Antibody Fv design against the UPF0102 protein AUK58_02385

A glutamate on the face of a helix marked this site on AUK58_02385, a UPF0102 protein from Candidatus Moranbacteria. Beside it lay a short strand and the largely hydrophobic tail of the chain. Nothing was tested at the bench, so all structures and binding effects here are computed predictions.

Target sequence: MAKFFVQSLVGSLGEEIGCRYLREKGYKILTTNYCNTLGRRLGEIDIVAEKKKEIVFVEVKTRLGKKEDVIVPEANITKAKLHKLERIASCYLREKNCQTRTYYFDALAIIYDADIKKAFVRHLDHIFL

Starting Fv: VH: QVQLVESGPGLVQPSQSLSITCTVSGFSLDDYIFHWVRQSPGKGLEWLGVIRAYGLVRYNAAFISRLSITKDNSKSQVFFKMNSLQPNDTAVYYCDRREYNNPQFEYWGQGTLVTVSA VL: DVLMTQSPLSLPVSLGDQASISCRSSQTLSRSRSSRALEWYLQKPGQSPKLLIYKVSIVDYGVPDRFSGSGSGTDFTLKISRVEAEDLGVYYCFQGFMAPRTFGGGTKLEIK

Backbone model:
């Protein structure tokens, strides 16, 4: 119970930190927590952003920890998760009439140090094409 | 076990369309993504596009106006179509199967030579 | 498009030599230096390209351990510690970080 509640708070904090990070890097945030609106719910995309007319679908992974804990190997993103992200992204592109736009999938690995109230962000660009 | 076989016309006349079929065996098409690549003496290896799971297709912008990639899961086939061929489209055309973020099981077909007559 | 520039274009060697092939990208292939999208291929005459190394430095299954890859940012290197006859052919670097995906121009490894 307490572990589940803490993970929910950490997730919300991570999305906020992720949006701030992306804005500082010149991205425009298009939406957060996008879910498909028709049919069976496929899941959600944490952040949809744009830079230089390119759409970026961003997965955010956040943990409490210390700076030395910032490691997000690509192996942590499962094949099943990638398939789900692609299905949801396809819905977004169709819904927004953006099927011909260039798009990418990115990941943000965030470690939040609650003791010093700092976040450490690793940005993995274009995790697959 | 895993096989990819490109099947194409060999010779194409200028301004005609090219159709190539990549026939695969040993797996479901929805589990993988398929790239199309061609190789010519003048331009080397060129990436043409990709078909991904669940309907996402991406084309190289230089070809987007004349290129179509589709698939049929029930036939275990990926289809490549390119319109308005010219002699400089002469190349060996490959299909290439990949997994997401893990190229460990990448397989290229043997390729099919397509010659556009002058 | 990301330009992938290989050098040398031709690399004559004797069997048993070390070989080193360079690839430079016109842009950084990752902000995090993970360079997940940099790969090396070997194409032998009459064959399709075959993956040797992916994610800069991971040797593909079945590829001999005399092959290694390294690099970061824009500069990447393929090394062969002891060239064997089966290693002869054209080597290509490849980036899948930016669309369109692009290949280097090739380096022909050949006998002196």
């Amino acid at each position: 119970m307490a572990k589940f509640f803490v993970q929910s708070l950490v997730g919300s904090l991570g999305e906020e930190i992720g949006c701030r990070y992306l804005r500082e890097k010149g991205y425009k945030i298009l939406t957060t927590n996008y879910c498909n609106t028709l049919g069976r719910r496929l899941g959600e995309i944490d952040i949809v952003a744009e830079k230089k007319k390119e759409i970026v679908f961003v997965e955010v992974k956040t943990r409490l920890g210390k700076k030395e804990d910032v490691i997000v190997p690509e192996a942590n993103i499962t094949k099943a998760k990638l398939h789900k992200l692609e299905r949801i992204a396809s819905c977004y592109l169709r819904e927004k009439n953006c099927q011909t736009r260039t798009y990418y999938f990115d990941a943000l690995a965030i470690i939040y140090d609650a003791d010093i109230k700092k976040a450490f962000v690793r940005h993995l660009d274009h995790i697959f094409l | 076990q895993v096989q990819l076989v490109e099947s194409g016309p060999g010779l194409v006349q200028p301004s005609q369309s090219l159709s190539i079929t990549c026939t695969v065996s040993g797996f479901s098409l929805d589990d993988y993504i398929f790239h199309w690549v061609r190789q010519s003496p003048g331009k080397g290896l060129e990436w043409l596009g990709v078909i991904r799971a669940y309907g996402l297709v991406r084309y190289n912008a230089a070809f987007i106006s004349r290129l179509s990639i589709t698939k049929d899961n029930s036939k275990s086939q990926v289809f490549f179509k390119m319109n308005s061929l010219q002699p400089n489209d002469t190349a060996v055309y490959y299909c290439d199967r990949r997994e997401y973020n893990n190229p460990q099981f990448e397989y290229w077909g043997q390729g099919t030579l397509v010659t556009v007559s002058a | 498009d990301v330009l992938m520039t290989q050098s040398p274009l031709s690399l004559p060697v004797s069997l048993g030599d070390q070989a080193s092939i360079s690839c430079r990208s016109s842009q950084t292939l990752s902000r995090s230096r993970s360079s997940r999208a940099l790969e090396w291929y070997l194409q032998k005459p009459g064959q399709s390209p075959k993956l040797l190394i992916y994610k800069v430095s991971i040797v593909d299954y079945g590829v001999p351990d005399r092959f290694s890859g390294s690099g970061s940012g824009t500069d990447f290197t393929l090394k062969i510690s002891r060239v064997e006859a089966e290693d002869l052919g054209v080597y290509y670097c490849f980036q899948g970080f930016m669309a369109p995906r692009t290949f280097g121009g090739g380096t022909k490894l050949e006998i002196k």

Numbering runs sequentially along each chain, without an antibody scheme. Binder residues are labelled heavy or light, and all others belong to the target. The starting design, which served as the first lead, set its heavy chain against the helix carrying Glu86 and its light chain against the tail around Asp125.

Light R31K shortened a CDR-L1 arginine that lay against Asp125 and formed a salt bridge with it. Predicted binding was equivalent to that of the current lead. The lysine only grazed Asp125, suggesting that the bridge contributed little, and the mutation was not kept.

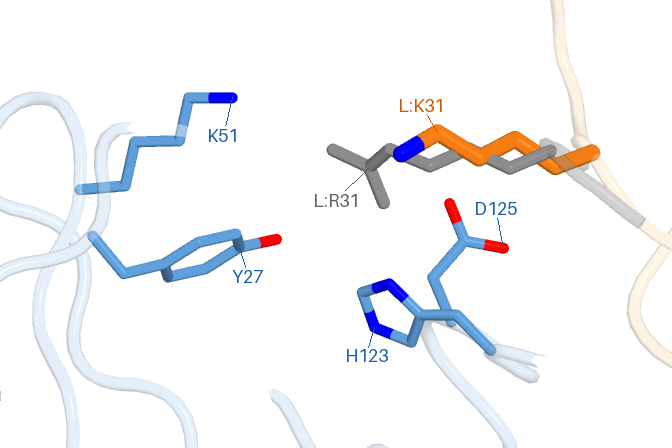
Light R31K near Asp125 and His123, with the old side chain gray, the new one orange and target residues blue. In every panel, a dashed line is a polar contact in that particular model; some don't hold up in repeat predictions, and the text doesn't count them.

Heavy D30F + I33M changed CDR-H1 residues that brushed His83 and Leu129, respectively. Modelled affinity was maintained, and the lead stood. Heavy Phe30 found no lasting partner and heavy Met33 stayed at the fringe of Leu129, so the added hydrophobic surface apparently went unused.

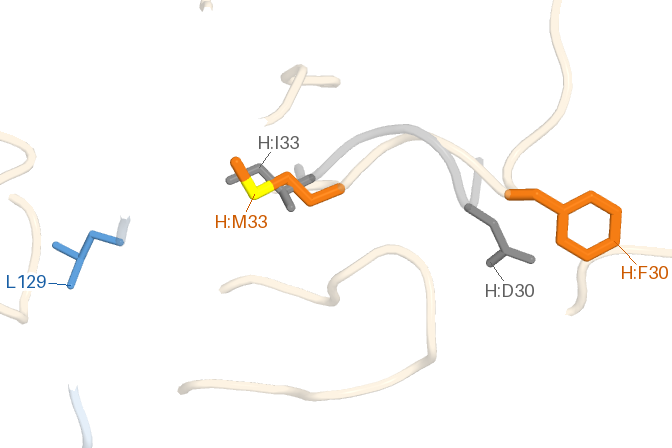
Heavy D30F + I33M with the target's Leu129.

Heavy A53I + light F97Y altered an alanine at the edge of Glu86 and a phenylalanine that rested on Asp125 and His126, with a backbone hydrogen bond to the latter. The complex showed improved predicted binding, and this variant became the current lead. Heavy Ile53 packed against His83, while light Tyr97 kept the ring's contacts and added a hydrogen bond to Asp125. Nearby, heavy Leu56 shifted from Glu86 to Leu93, and heavy Asp31 lost its backbone bond to Lys79. Both the larger aliphatic group and the new hydroxyl plausibly helped, but neither was tried alone.

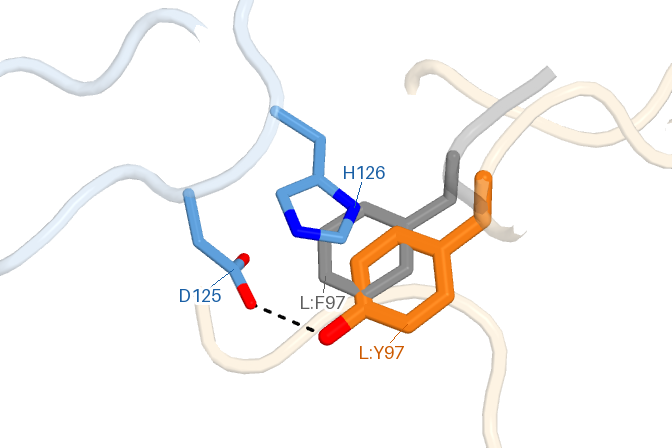
Light F97Y beside Asp125 and His126.

Light M98I replaced a CDR-L3 methionine that now only skimmed Tyr104 and His126. The computed effect on binding was neutral, so it was set aside. Isoleucine was just as peripheral, and although light Arg31 regained its salt bridge to Asp125, that brought no evident benefit.

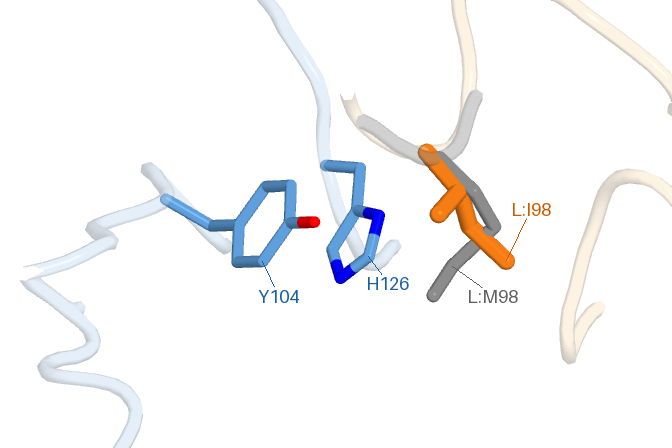
Light M98I near Tyr104 and His126.

Light G96N added a side chain where glycine had slight contact with Leu129. With it, the modelled complex was no different in strength. The asparagine hardly engaged Leu129 either, and glycine stayed.

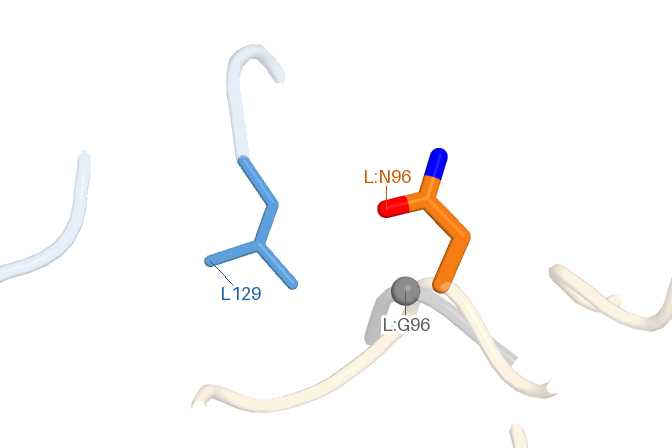
Light G96N near Leu129.

Heavy E99S + Y100N trimmed CDR-H3. The glutamate had just reached Lys79, while the tyrosine covered Leu82, His83 and Glu86 and hydrogen-bonded to the Leu82 backbone. The variant was predicted to be equivalent to the current lead and was not adopted. Heavy Ser99 had no stable contact, but heavy Asn100 hydrogen-bonded to Glu86. New bonds from heavy Arg52 to the Phe128 backbone and from the heavy Val57 backbone to Tyr103 may have offset the lost ring.

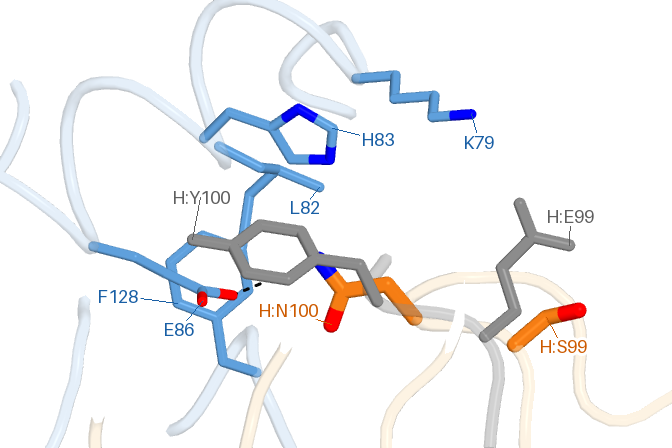
Heavy E99S + Y100N with Lys79, Leu82, His83, Glu86 and Phe128.

Light G96R put a long, charged residue in place of the glycine bordering Leu129. Predicted affinity held level. The arginine packed on Leu129 and hydrogen-bonded to its backbone, perhaps gaining only enough to pay for immobilizing a flexible side chain. The lead was unchanged.

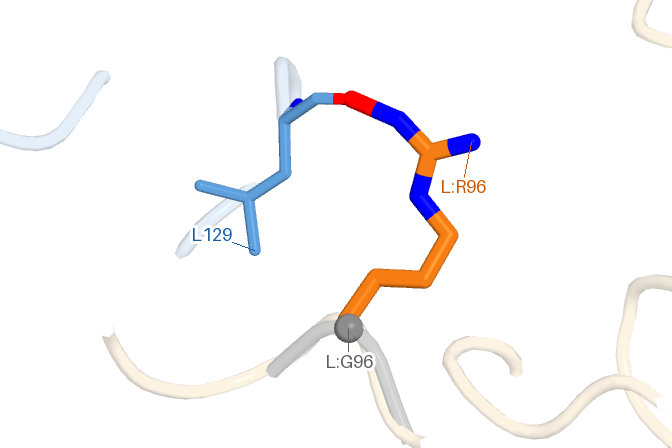
Light G96R beside Leu129.

Light R36K + Y97L changed an arginine salt-bridged to Glu74 and the tyrosine that held Asp125 and His126. Predicted binding was impaired, and the pair was dropped. The variant could not be placed reliably on the target, leaving its contacts unknown. Leucine lacks both the flat ring and the hydroxyl, and lysine has less reach than arginine, so either change could have been responsible.

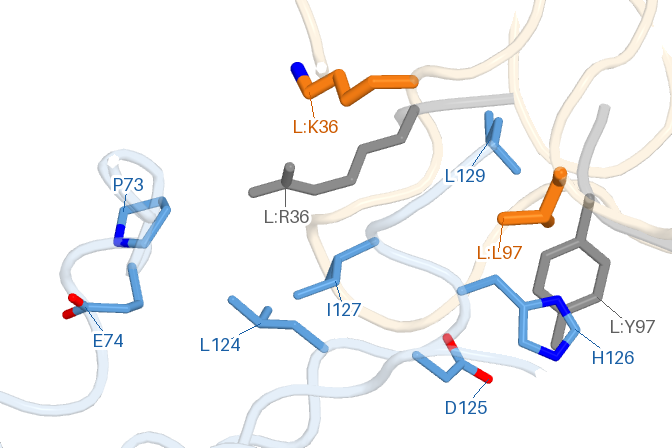
Light R36K + Y97L with Glu74, Asp125, His126 and neighboring target residues.

Heavy L56I + light S32T exchanged a leucine packed against Leu93 and Tyr103, and a serine grazing His123 and Leu124. The predicted effect was a reduction in binding, and neither mutation was kept. No dependable bound structure emerged. The heavy position was the likelier cause, since it had the closer contacts and isoleucine branches nearer the backbone, but this pair could not settle the question.

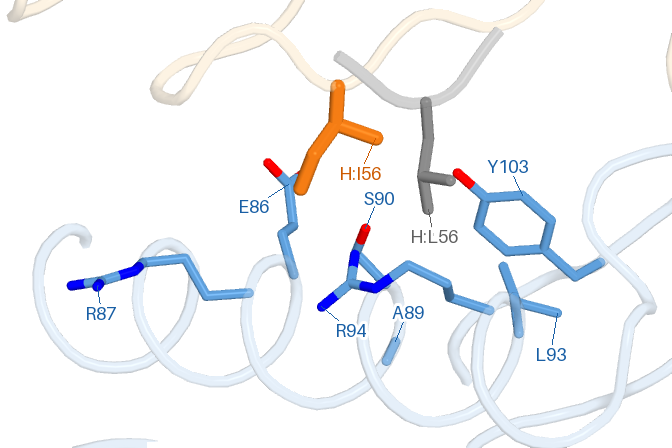
Heavy L56I near Ser90, Leu93 and Tyr103.

Heavy N101S + light R31Y replaced an asparagine resting on Leu82 and the CDR-L1 arginine. In the current lead, that arginine hydrogen-bonded to Tyr21 and His123 and lay against His123 and Asp125, but sat close to the like charge of Lys25. The complex was computed to be about as tight as before, and the lead stood. Heavy Ser101 barely reached Leu82, and light Tyr31 made no persistent contact. Relief of charge repulsion and a new bond from light Ser35 to the Asp125 backbone may have balanced those losses.

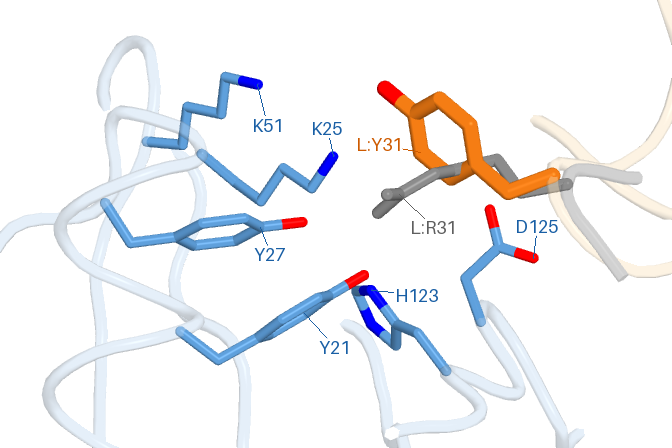
Light R31Y near Tyr21, Lys25, His123 and Asp125.

Heavy L56Y placed an aromatic ring where leucine met Leu93 and Tyr103. Against the current lead, predicted binding was far worse, and the variant was rejected. Its position on the target was too uncertain to read. Together with the isoleucine variant, this suggested a space between helix and strand that suited leucine's particular shape.

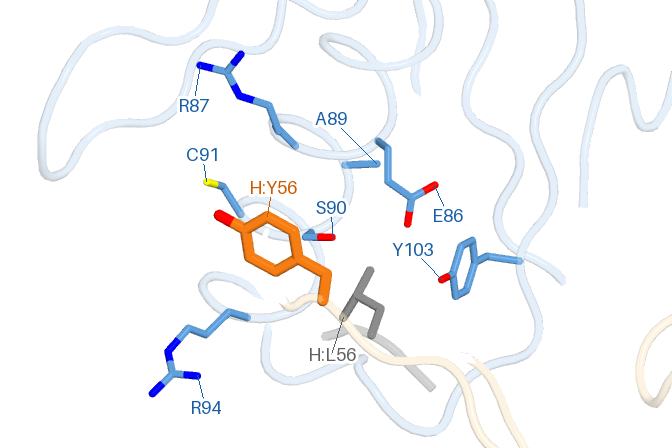
Heavy L56Y near Glu86, Ser90 and Tyr103.

Heavy R52N shortened the CDR-H2 arginine that salt-bridged Glu86 and packed on it and on Tyr103. Modelled affinity worsened, so arginine remained. There was no trustworthy structure to inspect, but a short polar amide may have replaced neither the charge pairing nor the packing of the long side chain.

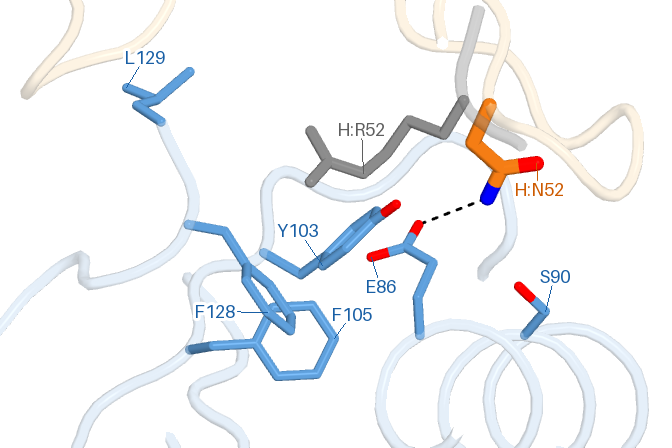
Heavy R52N among Glu86, Tyr103, Phe128 and Leu129.

Heavy N101D gave a negative charge to the residue lying on Leu82. Binding was unchanged in the prediction, and the mutation was not carried forward. The aspartate leaned on Phe128 instead, which suggested that this small residue could swap neighbors at little cost.

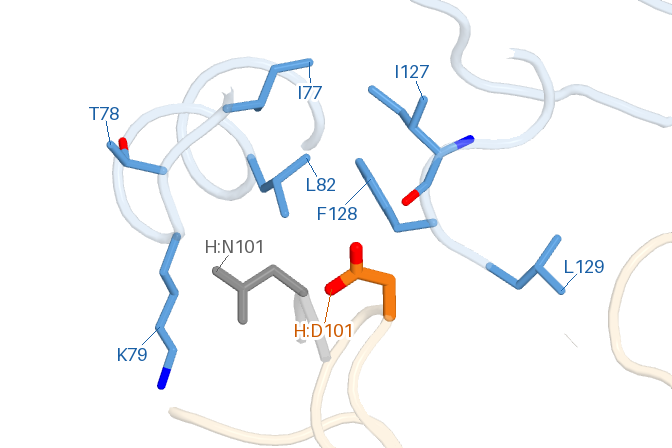
Heavy N101D near Leu82 and Phe128.

Light S30Q + R31P changed a serine just touching Asp125 and the arginine that reached Tyr21, His123 and Asp125. The expected effect on binding was neutral, leaving the lead in place. Neither new residue held a contact with the target. With lysine, tyrosine and proline all tolerated, light position 31 appeared to contribute little overall.

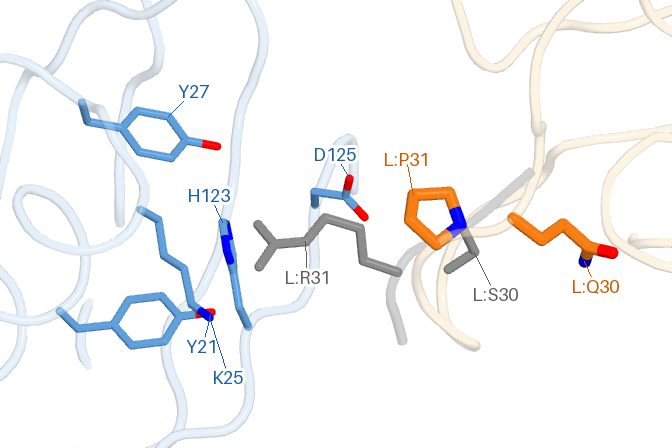
Light S30Q + R31P near Tyr21, His123 and Asp125.

Heavy R52L put an aliphatic residue in place of the arginine that paired with Glu86 and lay on Tyr103. The predicted complex was far tighter, and the variant became the current lead. Leucine packed against Glu86 and Leu129, and the backbone of heavy Ile53, Tyr54 and Gly55 now hydrogen-bonded to Glu86. Removing the arginine probably let the carboxylate settle into the loop, whose backbone amides could satisfy it without a positive charge. Asparagine had also removed the arginine, so leucine's nonpolar packing was likely needed as well.

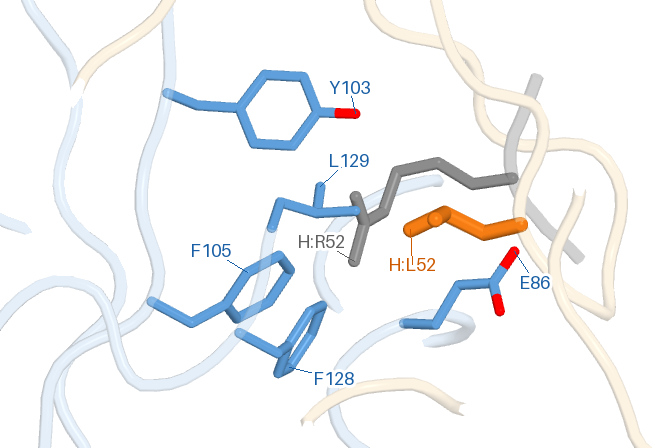
Heavy R52L among Glu86, Tyr103, Phe128 and Leu129.

Heavy N101S + light S32T altered the asparagine, now resting on Phe128, and a serine skimming His123. The variant was predicted to match the current lead and was not kept. Heavy Ser101 preserved the Phe128 contact, while light Thr32 only brushed Arg122, His123 and Leu124. Tolerance of that threonine, though in a different background, pointed further to heavy L56I as the cause of the earlier loss.

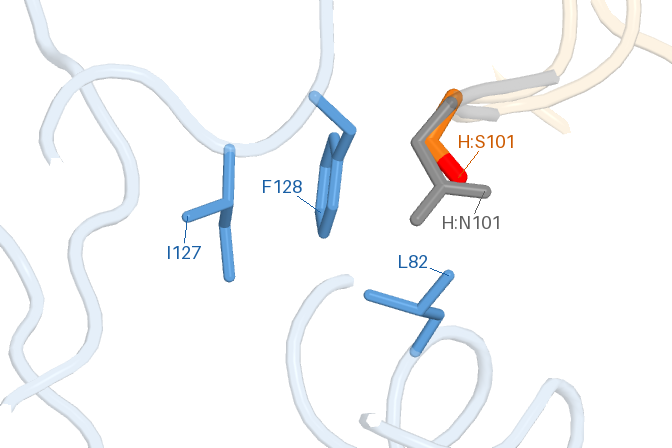
Heavy N101S near Leu82, Ile127 and Phe128.

Heavy D31E + R58Q changed an aspartate at the margin of Lys79 and an arginine that packed on Tyr103 and Leu129 and hydrogen-bonded to the Tyr103 backbone. Predicted affinity improved, making this the current lead. Heavy Glu31 had no settled contact, while heavy Gln58 kept the bond and packing at Tyr103 without the charge. Around the tail, heavy Ile33, Arg98 and Asn101 gained packing on Leu129, Phe128 and Ile127, respectively, though heavy Tyr100 left Phe128. A smaller, neutral residue may have let the tail seat better, but the two mutations were not separated.

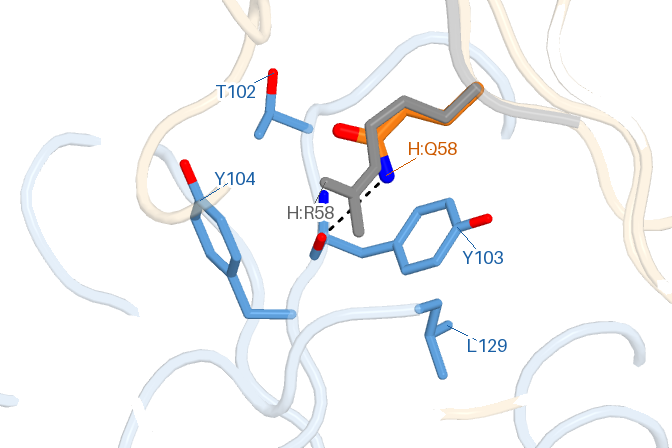
Heavy R58Q near Thr102, Tyr103, Tyr104 and Leu129.

That variant was the best overall, with a confidently modelled interface and far better predicted binding than the start. It carried heavy D31E + R52L + A53I + R58Q and light F97Y.

Final Fv: VH: QVQLVESGPGLVQPSQSLSITCTVSGFSLDEYIFHWVRQSPGKGLEWLGVILIYGLVQYNAAFISRLSITKDNSKSQVFFKMNSLQPNDTAVYYCDRREYNNPQFEYWGQGTLVTVSA VL: DVLMTQSPLSLPVSLGDQASISCRSSQTLSRSRSSRALEWYLQKPGQSPKLLIYKVSIVDYGVPDRFSGSGSGTDFTLKISRVEAEDLGVYYCFQGYMAPRTFGGGTKLEIK

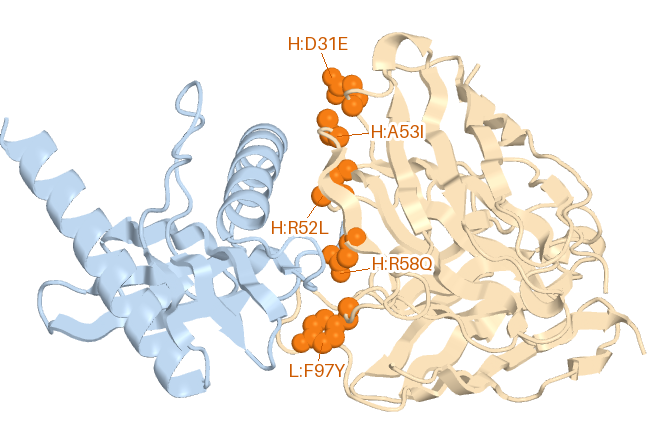
The final complex, with the target pale blue, the binder pale orange and side chains that differ from the start as orange spheres.

The predictions favored a binder that held Glu86 with the CDR-H2 backbone and surrounded it with nonpolar packing. That meant leucine at heavy 52 against Leu129, and leucine at heavy 56 against Ser90, Leu93 and Tyr103. Also favored, though only as parts of pairs, were isoleucine at heavy 53 on His83, a neutral hydrogen-bonding side chain at heavy 58 for the Tyr103 backbone, and tyrosine at light 97 for Asp125 and His126. Both chains closed around Phe128, while light 31, 96 and 98 and heavy 101 accepted substitutions without predicted gain. The changes to avoid were a short polar residue at heavy 52, a bulky ring or probably a beta-branched residue at heavy 56, and replacing light Arg36 and Tyr97 together.